Side-chain swaps in an antibody Fv against the PARP4 BRCT domain

The target is the BRCT domain of human protein mono-ADP-ribosyltransferase PARP4.

Target sequence: MVMGIFANCIFCLKVKYLPQQQKKKLQTDIKENGGKFSFSLNPQCTHIILDNADVLSQYQLNSIQKNHVHIANPDFIWKSIREKRLLDVKNYDP

Starting Fv: VH: QVQLVQSGAEVKKPGASVKVSCKAFGYNLTYRNMHWVRQAPGQGLEWVGWIRFFNGETRYAQKFQGRVTMTRDTSISTAYMELSRLRSDDTAVYYCARISVLLRRGQNSWGQGTMVTVSS VL: DIQMTQSPSSVSASVGDRVTIACQASQYIDGLRNWYQQRPGKAPQLLIYAATNRASGVPSRFSGSGSGTDFTLTINSLQPEDFATYYCQQRYSEWVTFGGGTKLEIK

Modelled complex:
């Protein structure tokens, strides 16, 4: 059994401002490293990835807090891959 | 430690322009908006607008449309606000600020402020 | 645009008192609600974000509550350093609005 660095991660992608090619790369990078993603926040999500925190409403923020979802910017994904380990989200606040 | 450092005080005549800078230290601006807020002497806080650092997109309060221009230089982590056709009621301290706070850290940062005085 | 009505505009209180400051948005919207403290001659500092969460380093005597159009900042057991001006702030979508401020003075 091969375990990727994102094997236990389900990412909600709320990425609005990155170029389309980078959005697709982000999705591919997640999958190739054992992760899953969605475009909607649901109870199974472990992380939400944002390329700008200003797009969240109060409702969305409360939902993130209630679901114990980690918040990070896209660099969390790419830097974790570069370092070959799951990094700490607190260094990647959107 | 996150720090926003602004350019020094300015004295201007009516009709002139002023450009205030805001440099970030220990702060990755890529995925952030930089806000500008002013405060006239003895008055409250007034939002001027923001610039999205990633792509340069801006939003200005209606009051400042046509007189304010916000820019940034990603290579030196610096945002700028330029206000033109100054008048005496533009006299204020101008702050740059990170207002978008998510978070378990619960932090934002304001610059120290730049006093702009407009007088004859 | 959303207007923010903050009350009272000033309040006198003694060390040890409990003070409540209110803020009301002109429309019911799902916006982010923050509170700031500003000491004389200083930049504002974040106290409360998303209506109820204390910012890093903020003492537990500060609390925020409310939802919808109405929200409050409460300071329990005032300390000498709490005498400052307080601002509510709302961010909805990409717009920002501040309340008019509440000056908290020593009685």
């Amino acid at each position: 059994m091969v375990m990727g660095i994102f094997a236990n991660c389900i990412f909600c992608l709320k990425v609005k401002y990155l170029p389309q090619q980078q959005k697709k790369k982000l999705q591919t990078d997640i999958k190739e490293n054992g992760g899953k993603f969605s475009f909607s926040l649901n109870p199974q999500c472990t992380h939400i990835i944002l390329d700008n925190a200003d797009v969240l409403s109060q409702y969305q923020l409360n939902s993130i807090q209630k679901n114990h979802v980690h918040i990070a910017n896209p660099d969390f994904i790419w830097k974790s891959i570069r370092e070959k380990r799951l990094l700490d989200v607190k260094n990647y606040d959107p | 430690q996150v720090q926003l450092v602004q350019s020094g005080a300015e004295v201007k005549k009516p009709g002139a322009s002023v450009k205030v800078s805001c440099k970030a230290f220990g702060y990755n601006l890529t995925y952030r908006n930089m806000h500008w807020v002013r405060q006239a002497p003895g008055q409250g806080l007034e939002w001027v607008g923001w610039i999205r650092f990633f792509n340069g997109e801006t939003r200005y309060a209606q009051k400042f449309q046509g007189r304010v221009t916000m820019t940034r230089d990603t290579s030196i982590s610096t945002a700028y606000m330029e206000l033109s056709r100054l008048r005496s009621d533009d006299t204020a301290v101008y702050y740059c600020a990170r207002i978008s706070v998510l978070l378990r850290r619960g932090q934002n940062s304001w610059g120290q402020g730049t006093m702009v005085t407009v007088s004859s | 645009d959303i207007q923010m009505t903050q009350s009272p505009s000033s309040v006198s209180a003694s060390v040890g008192d409990r003070v409540t400051i209110a803020c009301q948005a002109s429309q019911y919207i799902d916006g982010l609600r923050n509170w700031y403290q500003q000491r004389p001659g200083k930049a504002p500092q974040l106290l409360i974000y998303a209506a109820t969460n204390r910012a890093s380093g903020v003492p537990s005597r500060f609390s925020g509550s409310g939802s919808g159009t109405d929200f409050t900042l409460t300071i329990n057991s005032l300390q000498p350093e709490d005498f400052a001006t307080y601002y509510c702030q709302q961010r909805y979508s990409e717009w920002v609005t501040f309340g008019g401020g509440t000056k908290l003075e020593i009685k």

All structures and binding changes described here are computed predictions, not measurements.

1. L:p.Leu32Thr leaves predicted binding about the same. (H: and L: mark the heavy and light chains, target residues have no prefix, and each chain is numbered sequentially.) Both side chains rest against Gln58 from CDR-L1, so the smaller, more polar threonine seems an adequate substitute. The starting Fv remains the baseline, the best design so far.

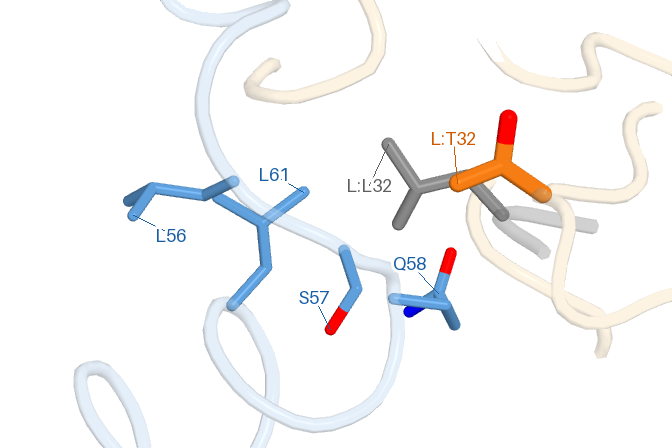
L:p.Leu32Thr beside Leu56, Ser57, Gln58 and Leu61, with the old side chain gray, the new one orange and target residues blue. Here and below, any dashes link polar atoms that lie close in one sampled model; the text follows the consensus of the predictions, so the two can differ.

2. H:p.His35Lys + H:p.Leu102Met + L:p.Leu32His is expected to hurt. The CDR-H3 methionine adds Leu61 to its nonpolar contacts and L:His32 keeps Gln58, but H:Lys35 in CDR-H1 loses histidine's faint touch on Asp54. The pose shifts, and H:Arg52 loses its hydrogen bond to Tyr17. No single swap can be blamed.

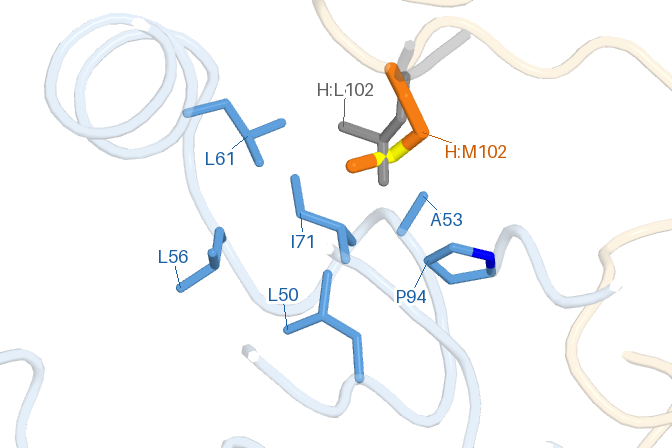
H:p.Leu102Met with Ala53, Leu61, Ile71 and Pro94.

3. H:p.Arg52Tyr brings a large predicted gain and becomes the baseline. In CDR-H2, arginine touches and hydrogen-bonds to Tyr17. Tyrosine lies against Tyr17, Asp51 and Asn52 and hydrogen-bonds to the Asp51 backbone, while nearby H:Asn55 and H:Glu57 also engage Tyr17. A rigid ring with a polar tip probably fits these target loops better than a flexible, charged chain.

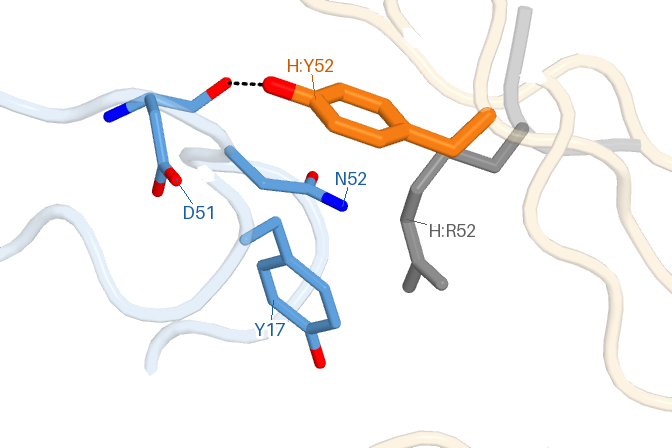
H:p.Arg52Tyr with Tyr17, Asp51 and Asn52.

4. With H:p.Tyr31Leu + H:p.Tyr52His + H:p.Arg98Asn, the modelled interface deteriorates sharply. In the baseline, H:Tyr31 of CDR-H1 sits against Asp51, Asn73, Pro74 and Asp75, hydrogen-bonding to the last, and H:Arg98 of CDR-H3 forms a salt bridge with Asp54. Removing that ring and that charge while shrinking H:Tyr52 may cost too many anchors. The mutant cannot be placed reliably, so its contacts are unknown.

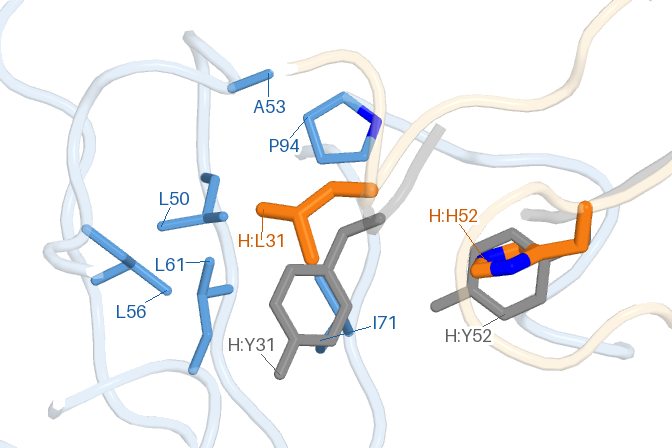
H:p.Tyr31Leu + H:p.Tyr52His with Ala53, Leu61, Ile71 and Pro94, the old binder overlaid on the new pose.

5. H:p.Arg32Gln + H:p.Tyr52His + H:p.Ser100Gly is predicted to be neutral and is not kept. Histidine preserves the hydrogen bond to the Asp51 backbone, suggesting that another polar ring can serve and that it does not alone explain mutant 4. H:Gln32 in CDR-H1 bonds to the backbone of Pro94 but no longer Asp93, while the H:Gly100 backbone in CDR-H3 bonds to Asp54.

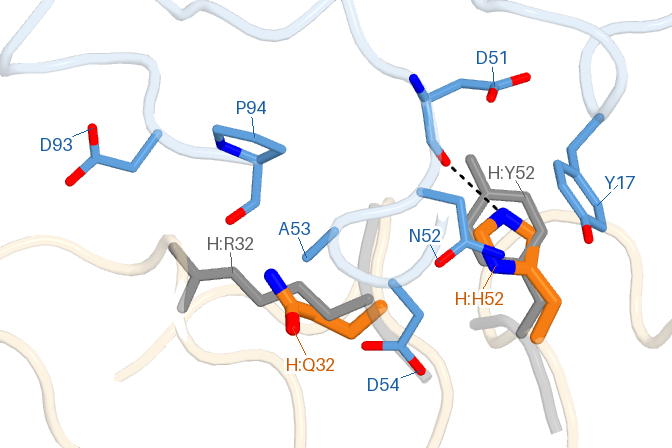
H:p.Arg32Gln + H:p.Tyr52His with Tyr17, Asp51, Asn52, Asp93 and Pro94.

6. L:p.Ala50Leu makes little difference to expected affinity, and the baseline stands. Alanine in CDR-L2 only grazes Gln58, and leucine only grazes Gln58 and Leu61. The position seems too peripheral for the added bulk to matter.

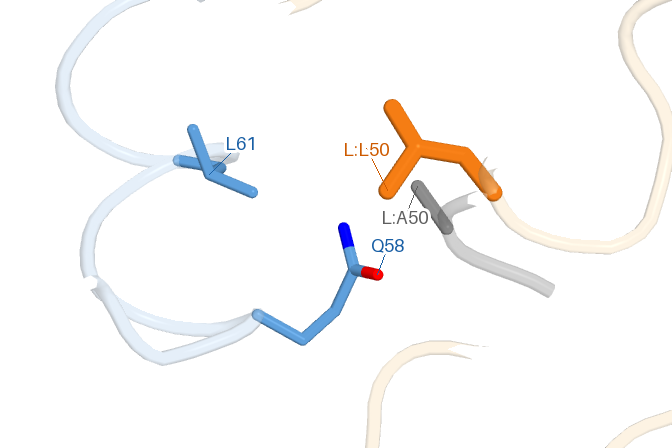
L:p.Ala50Leu with Gln58 and Leu61.

7. After H:p.Leu103Met + L:p.Asp30Thr + L:p.Gly31Asn, predicted binding holds level, so nothing is carried forward. Methionine reaches Ile71 from CDR-H3, and both new CDR-L1 residues hydrogen-bond to Gln58. However, the bond from L:Asp30 to the Tyr59 backbone disappears, as does the salt bridge from H:Arg104 to Asp93. These changes plausibly cancel.

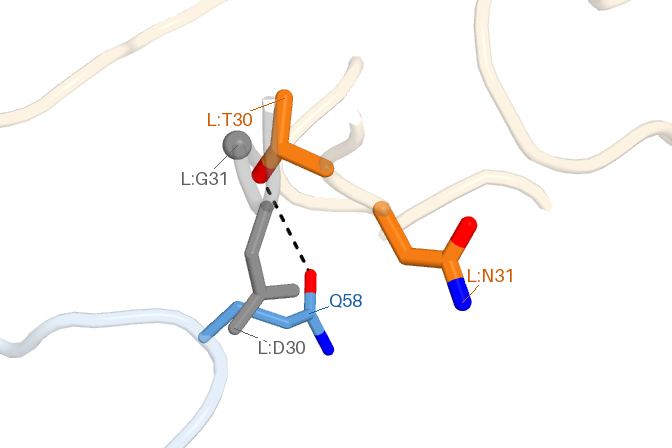
L:p.Asp30Thr + L:p.Gly31Asn with Gln58, the old binder overlaid on the new pose.

8. H:p.Phe54Tyr + L:p.Gly31Asp + L:p.Ala50Ser is predicted to diminish binding. Locally, each swap adds something: H:Tyr54 in CDR-H2 keeps Leu18 and hydrogen-bonds to Gln22, L:Asp31 bonds to Ser57, and L:Ser50 settles against Gln58. Yet the pose shifts, separating H:Asn33 from Asp54 and breaking the salt bridge between H:Arg104 and Asp93. The new polar contacts may come at the expense of the overall fit.

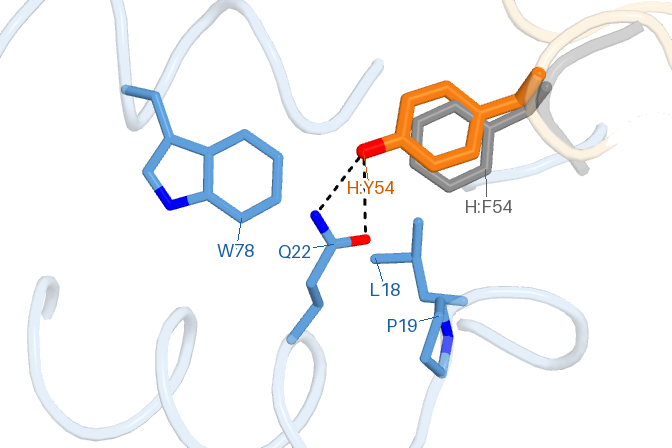
H:p.Phe54Tyr with Leu18, Pro19, Gln22 and Trp78.

9. H:p.Tyr52Phe + H:p.Leu103Gly + L:p.Ala51Gly gives a large predicted loss. Phenylalanine still meets Tyr17 and Asn52 but has no hydroxyl to offer the Asp51 backbone. The other positions, in CDR-H3 and CDR-L2, make no lasting target contact before or after. The missing hydrogen bond is a likely contributor, although the glycines could also loosen their loops.

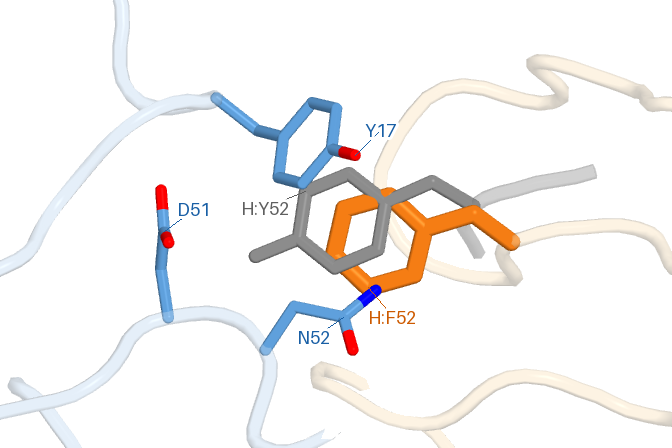
H:p.Tyr52Phe with Tyr17, Asp51 and Asn52.

10. L:p.Asp30His is expected to reduce affinity. Aspartate bonds to the Tyr59 backbone, whereas histidine touches and bonds to Tyr59 and pairs backbone to backbone with Gln58. These local contacts do not explain the loss. Elsewhere, H:Phe54 leaves Gln22, H:Asn55 loses its bond to Tyr17 and L:Leu32 leaves Leu61, so the larger ring may disturb the wider interface.

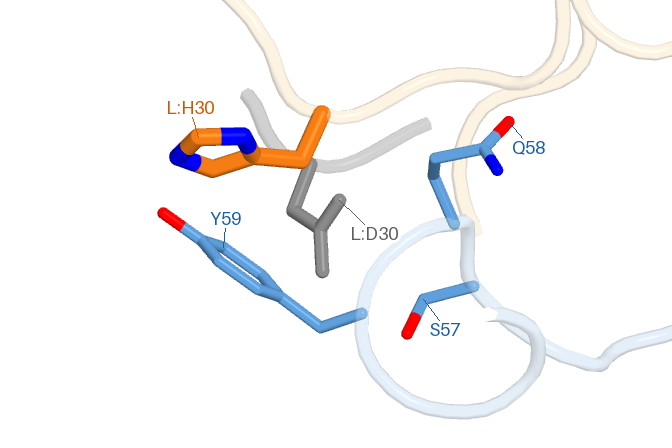
L:p.Asp30His with Ser57, Gln58 and Tyr59.

11. With H:p.Ser100Gly + H:p.Leu103Ile + L:p.Glu94Gly, the modelled interface deteriorates. H:Ile103 finds Leu61 and Ile71, while H:Gly100 gives up only a marginal touch on Asp54. The likelier cost is in CDR-L3, where L:Glu94 forms a salt bridge with Lys16 and both touches and hydrogen-bonds to Tyr17. Glycine keeps none of this.

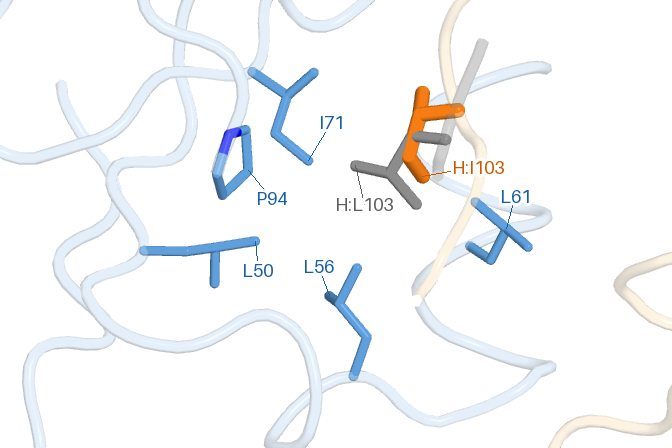
H:p.Leu103Ile with Leu56, Leu61, Ile71 and Pro94.

12. H:p.Arg32Lys + H:p.Met34Ile + H:p.Leu103Ile is expected to help slightly, and all three swaps enter the baseline. Lysine retains arginine's charge, its bond to the Asp93 backbone and its packing against Pro94, though not the bond to Pro94. Neither isoleucine contacts the target consistently. The benefit may be indirect, since H:Leu102 now meets Ile71 and H:Gln107 bonds to Asp93, but no swap is isolated.

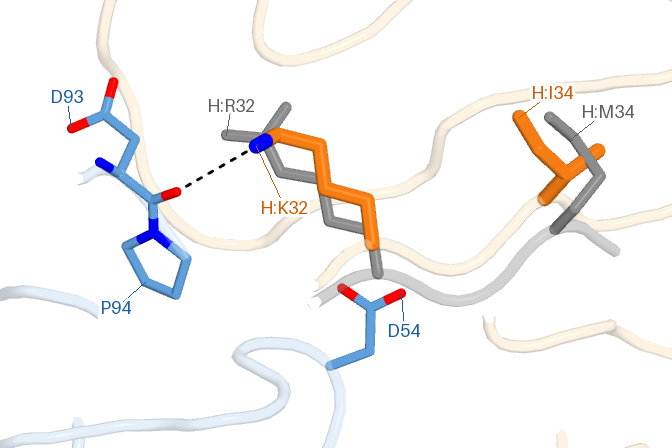
H:p.Arg32Lys + H:p.Met34Ile with Asp54, Asp93 and Pro94.

13. H:p.Glu57Asp + H:p.Asn108Arg + L:p.Leu32Val is predicted to diminish binding greatly. The Fv docks differently: H:Glu57 in CDR-H2 lies against Tyr17, but H:Asp57 pairs with Lys90. L:Val32 loses leucine's hold on Ser57, Gln58 and Leu61, and position H:108 in CDR-H3 has no stable partner either way. The contacts describe the move without revealing its cause.

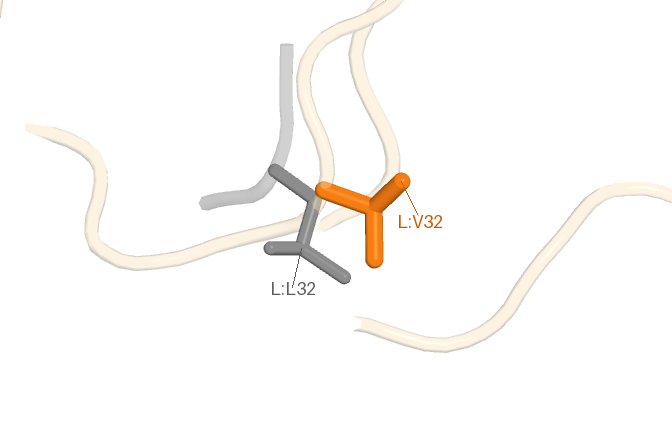
L:p.Leu32Val, the old binder overlaid on the new pose, with no target residue near enough to draw.

14. H:p.Glu57Asp + L:p.Leu32Val + L:p.Arg91Asn leaves expected affinity essentially unchanged and is set aside. Here valine keeps leucine's contacts and H:Asp57 still brushes Tyr17, so these swaps need not upset the pose. In CDR-L3, L:Asn91 replaces a salt bridge to Asp54 with a hydrogen bond to its backbone, suggesting that this arginine is dispensable.

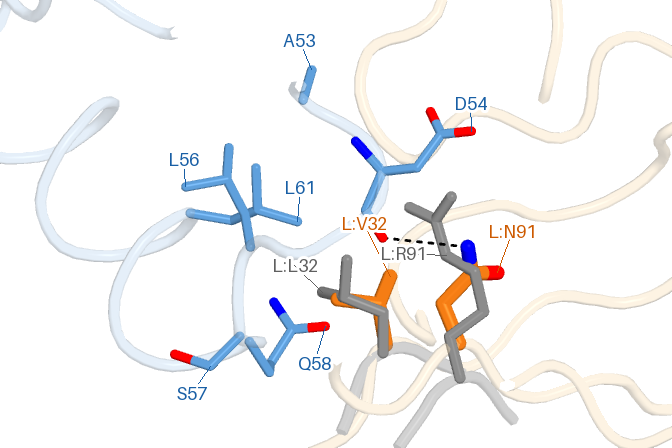
L:p.Leu32Val + L:p.Arg91Asn with Asp54, Ser57, Gln58 and Leu61.

15. H:p.Ser100Gly + H:p.Asn108Arg + L:p.Arg91Asn yields a slight predicted gain and becomes the baseline. Direct contacts do not account for it: H:Gly100 and L:Asn91 only skim Asp54, the L:Arg91 salt bridge is gone, and H:Arg108 has no stable target partner. Glycine may let CDR-H3 resettle, as H:Val101 gains Leu61 while H:Leu102 leaves Ala53 and Ile71. It also appears in mutants 5 and 11 without a net gain, so any benefit seems to depend on context.

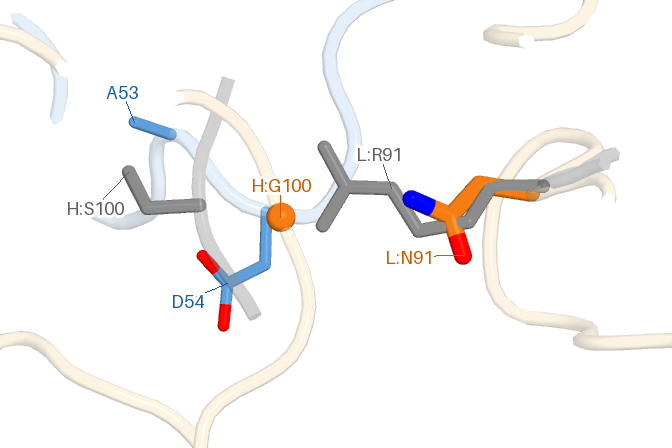
H:p.Ser100Gly + L:p.Arg91Asn with Ala53 and Asp54.

16. H:p.Ile103Thr + L:p.Asp30Val + L:p.Glu94Leu is expected to reduce affinity. In this baseline H:Ile103 covers Ile71 and Pro94, which threonine fails to do. L:Val30 loses aspartate's hydrogen bonds along Ser57, Gln58 and Tyr59, and L:Leu94 abandons Lys16 and Tyr17 for Asp54 and Val55. Each swap plausibly mismatches the polarity of its site, though their shares cannot be separated.

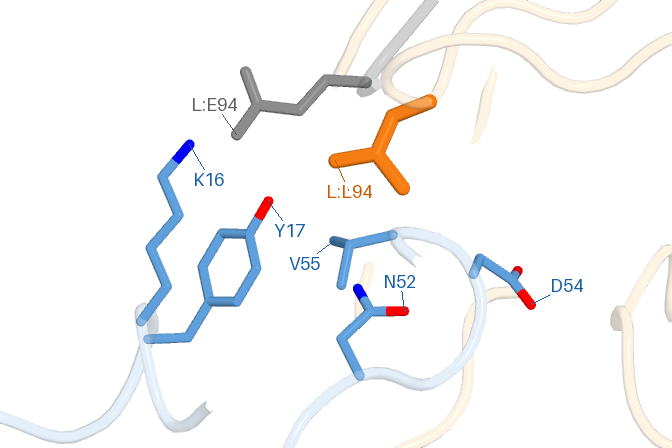
L:p.Glu94Leu with Lys16, Tyr17, Asp54 and Val55.

The best design overall is mutant 15: VH: QVQLVQSGAEVKKPGASVKVSCKAFGYNLTYKNIHWVRQAPGQGLEWVGWIYFFNGETRYAQKFQGRVTMTRDTSISTAYMELSRLRSDDTAVYYCARIGVLIRRGQRSWGQGTMVTVSS VL: DIQMTQSPSSVSASVGDRVTIACQASQYIDGLRNWYQQRPGKAPQLLIYAATNRASGVPSRFSGSGSGTDFTLTINSLQPEDFATYYCQQNYSEWVTFGGGTKLEIK

It carries H:p.Arg32Lys + H:p.Met34Ile + H:p.Arg52Tyr + H:p.Ser100Gly + H:p.Leu103Ile + H:p.Asn108Arg + L:p.Arg91Asn. Its interface is modelled with confidence, and its predicted gain over the start is large.

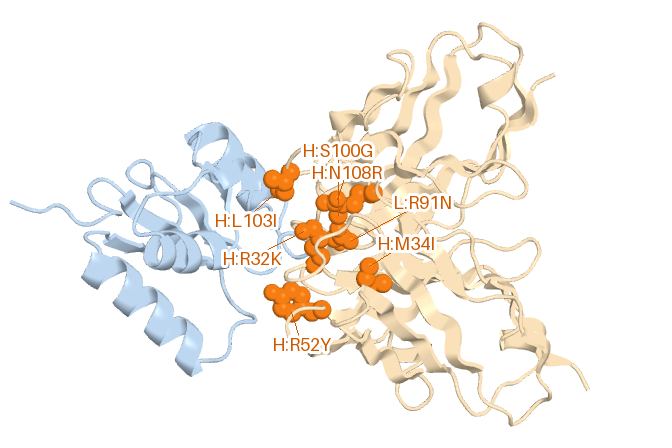
The whole final complex, with the target pale blue, the binder pale orange and side chains that differ from the start as orange spheres.

Against this target, the predictions most clearly favor a ring at H:52 that fits against Tyr17 and Asn52 and donates a hydrogen bond to the Asp51 backbone. Tyrosine is best supported, and histidine is tolerated in one combination. They also favor glutamate at L:94, facing Lys16 and Tyr17, and a small polar residue at L:30, beside Ser57 to Tyr59.

The rest of the modelled interface rests on aromatic H:Tyr31 near Asp75 and H:Phe54 on Leu18, with positive H:Arg98 and H:Arg104 opposite Asp54 and Asp93. Aliphatic H:Val101 and H:Ile103 cover Leu61, Ile71 and Pro94, while L:Leu32 lies along Leu56 to Gln58 and tolerates threonine. The individual worth of most of these is untested.

The predictions disfavor histidine at L:30, along with combinations that remove the hydrogen-bond donor at H:52, strip the acid from L:94, or replace H:Tyr31 and H:Arg98 together. They also warn against adding local contacts at the cost of shifting the pose.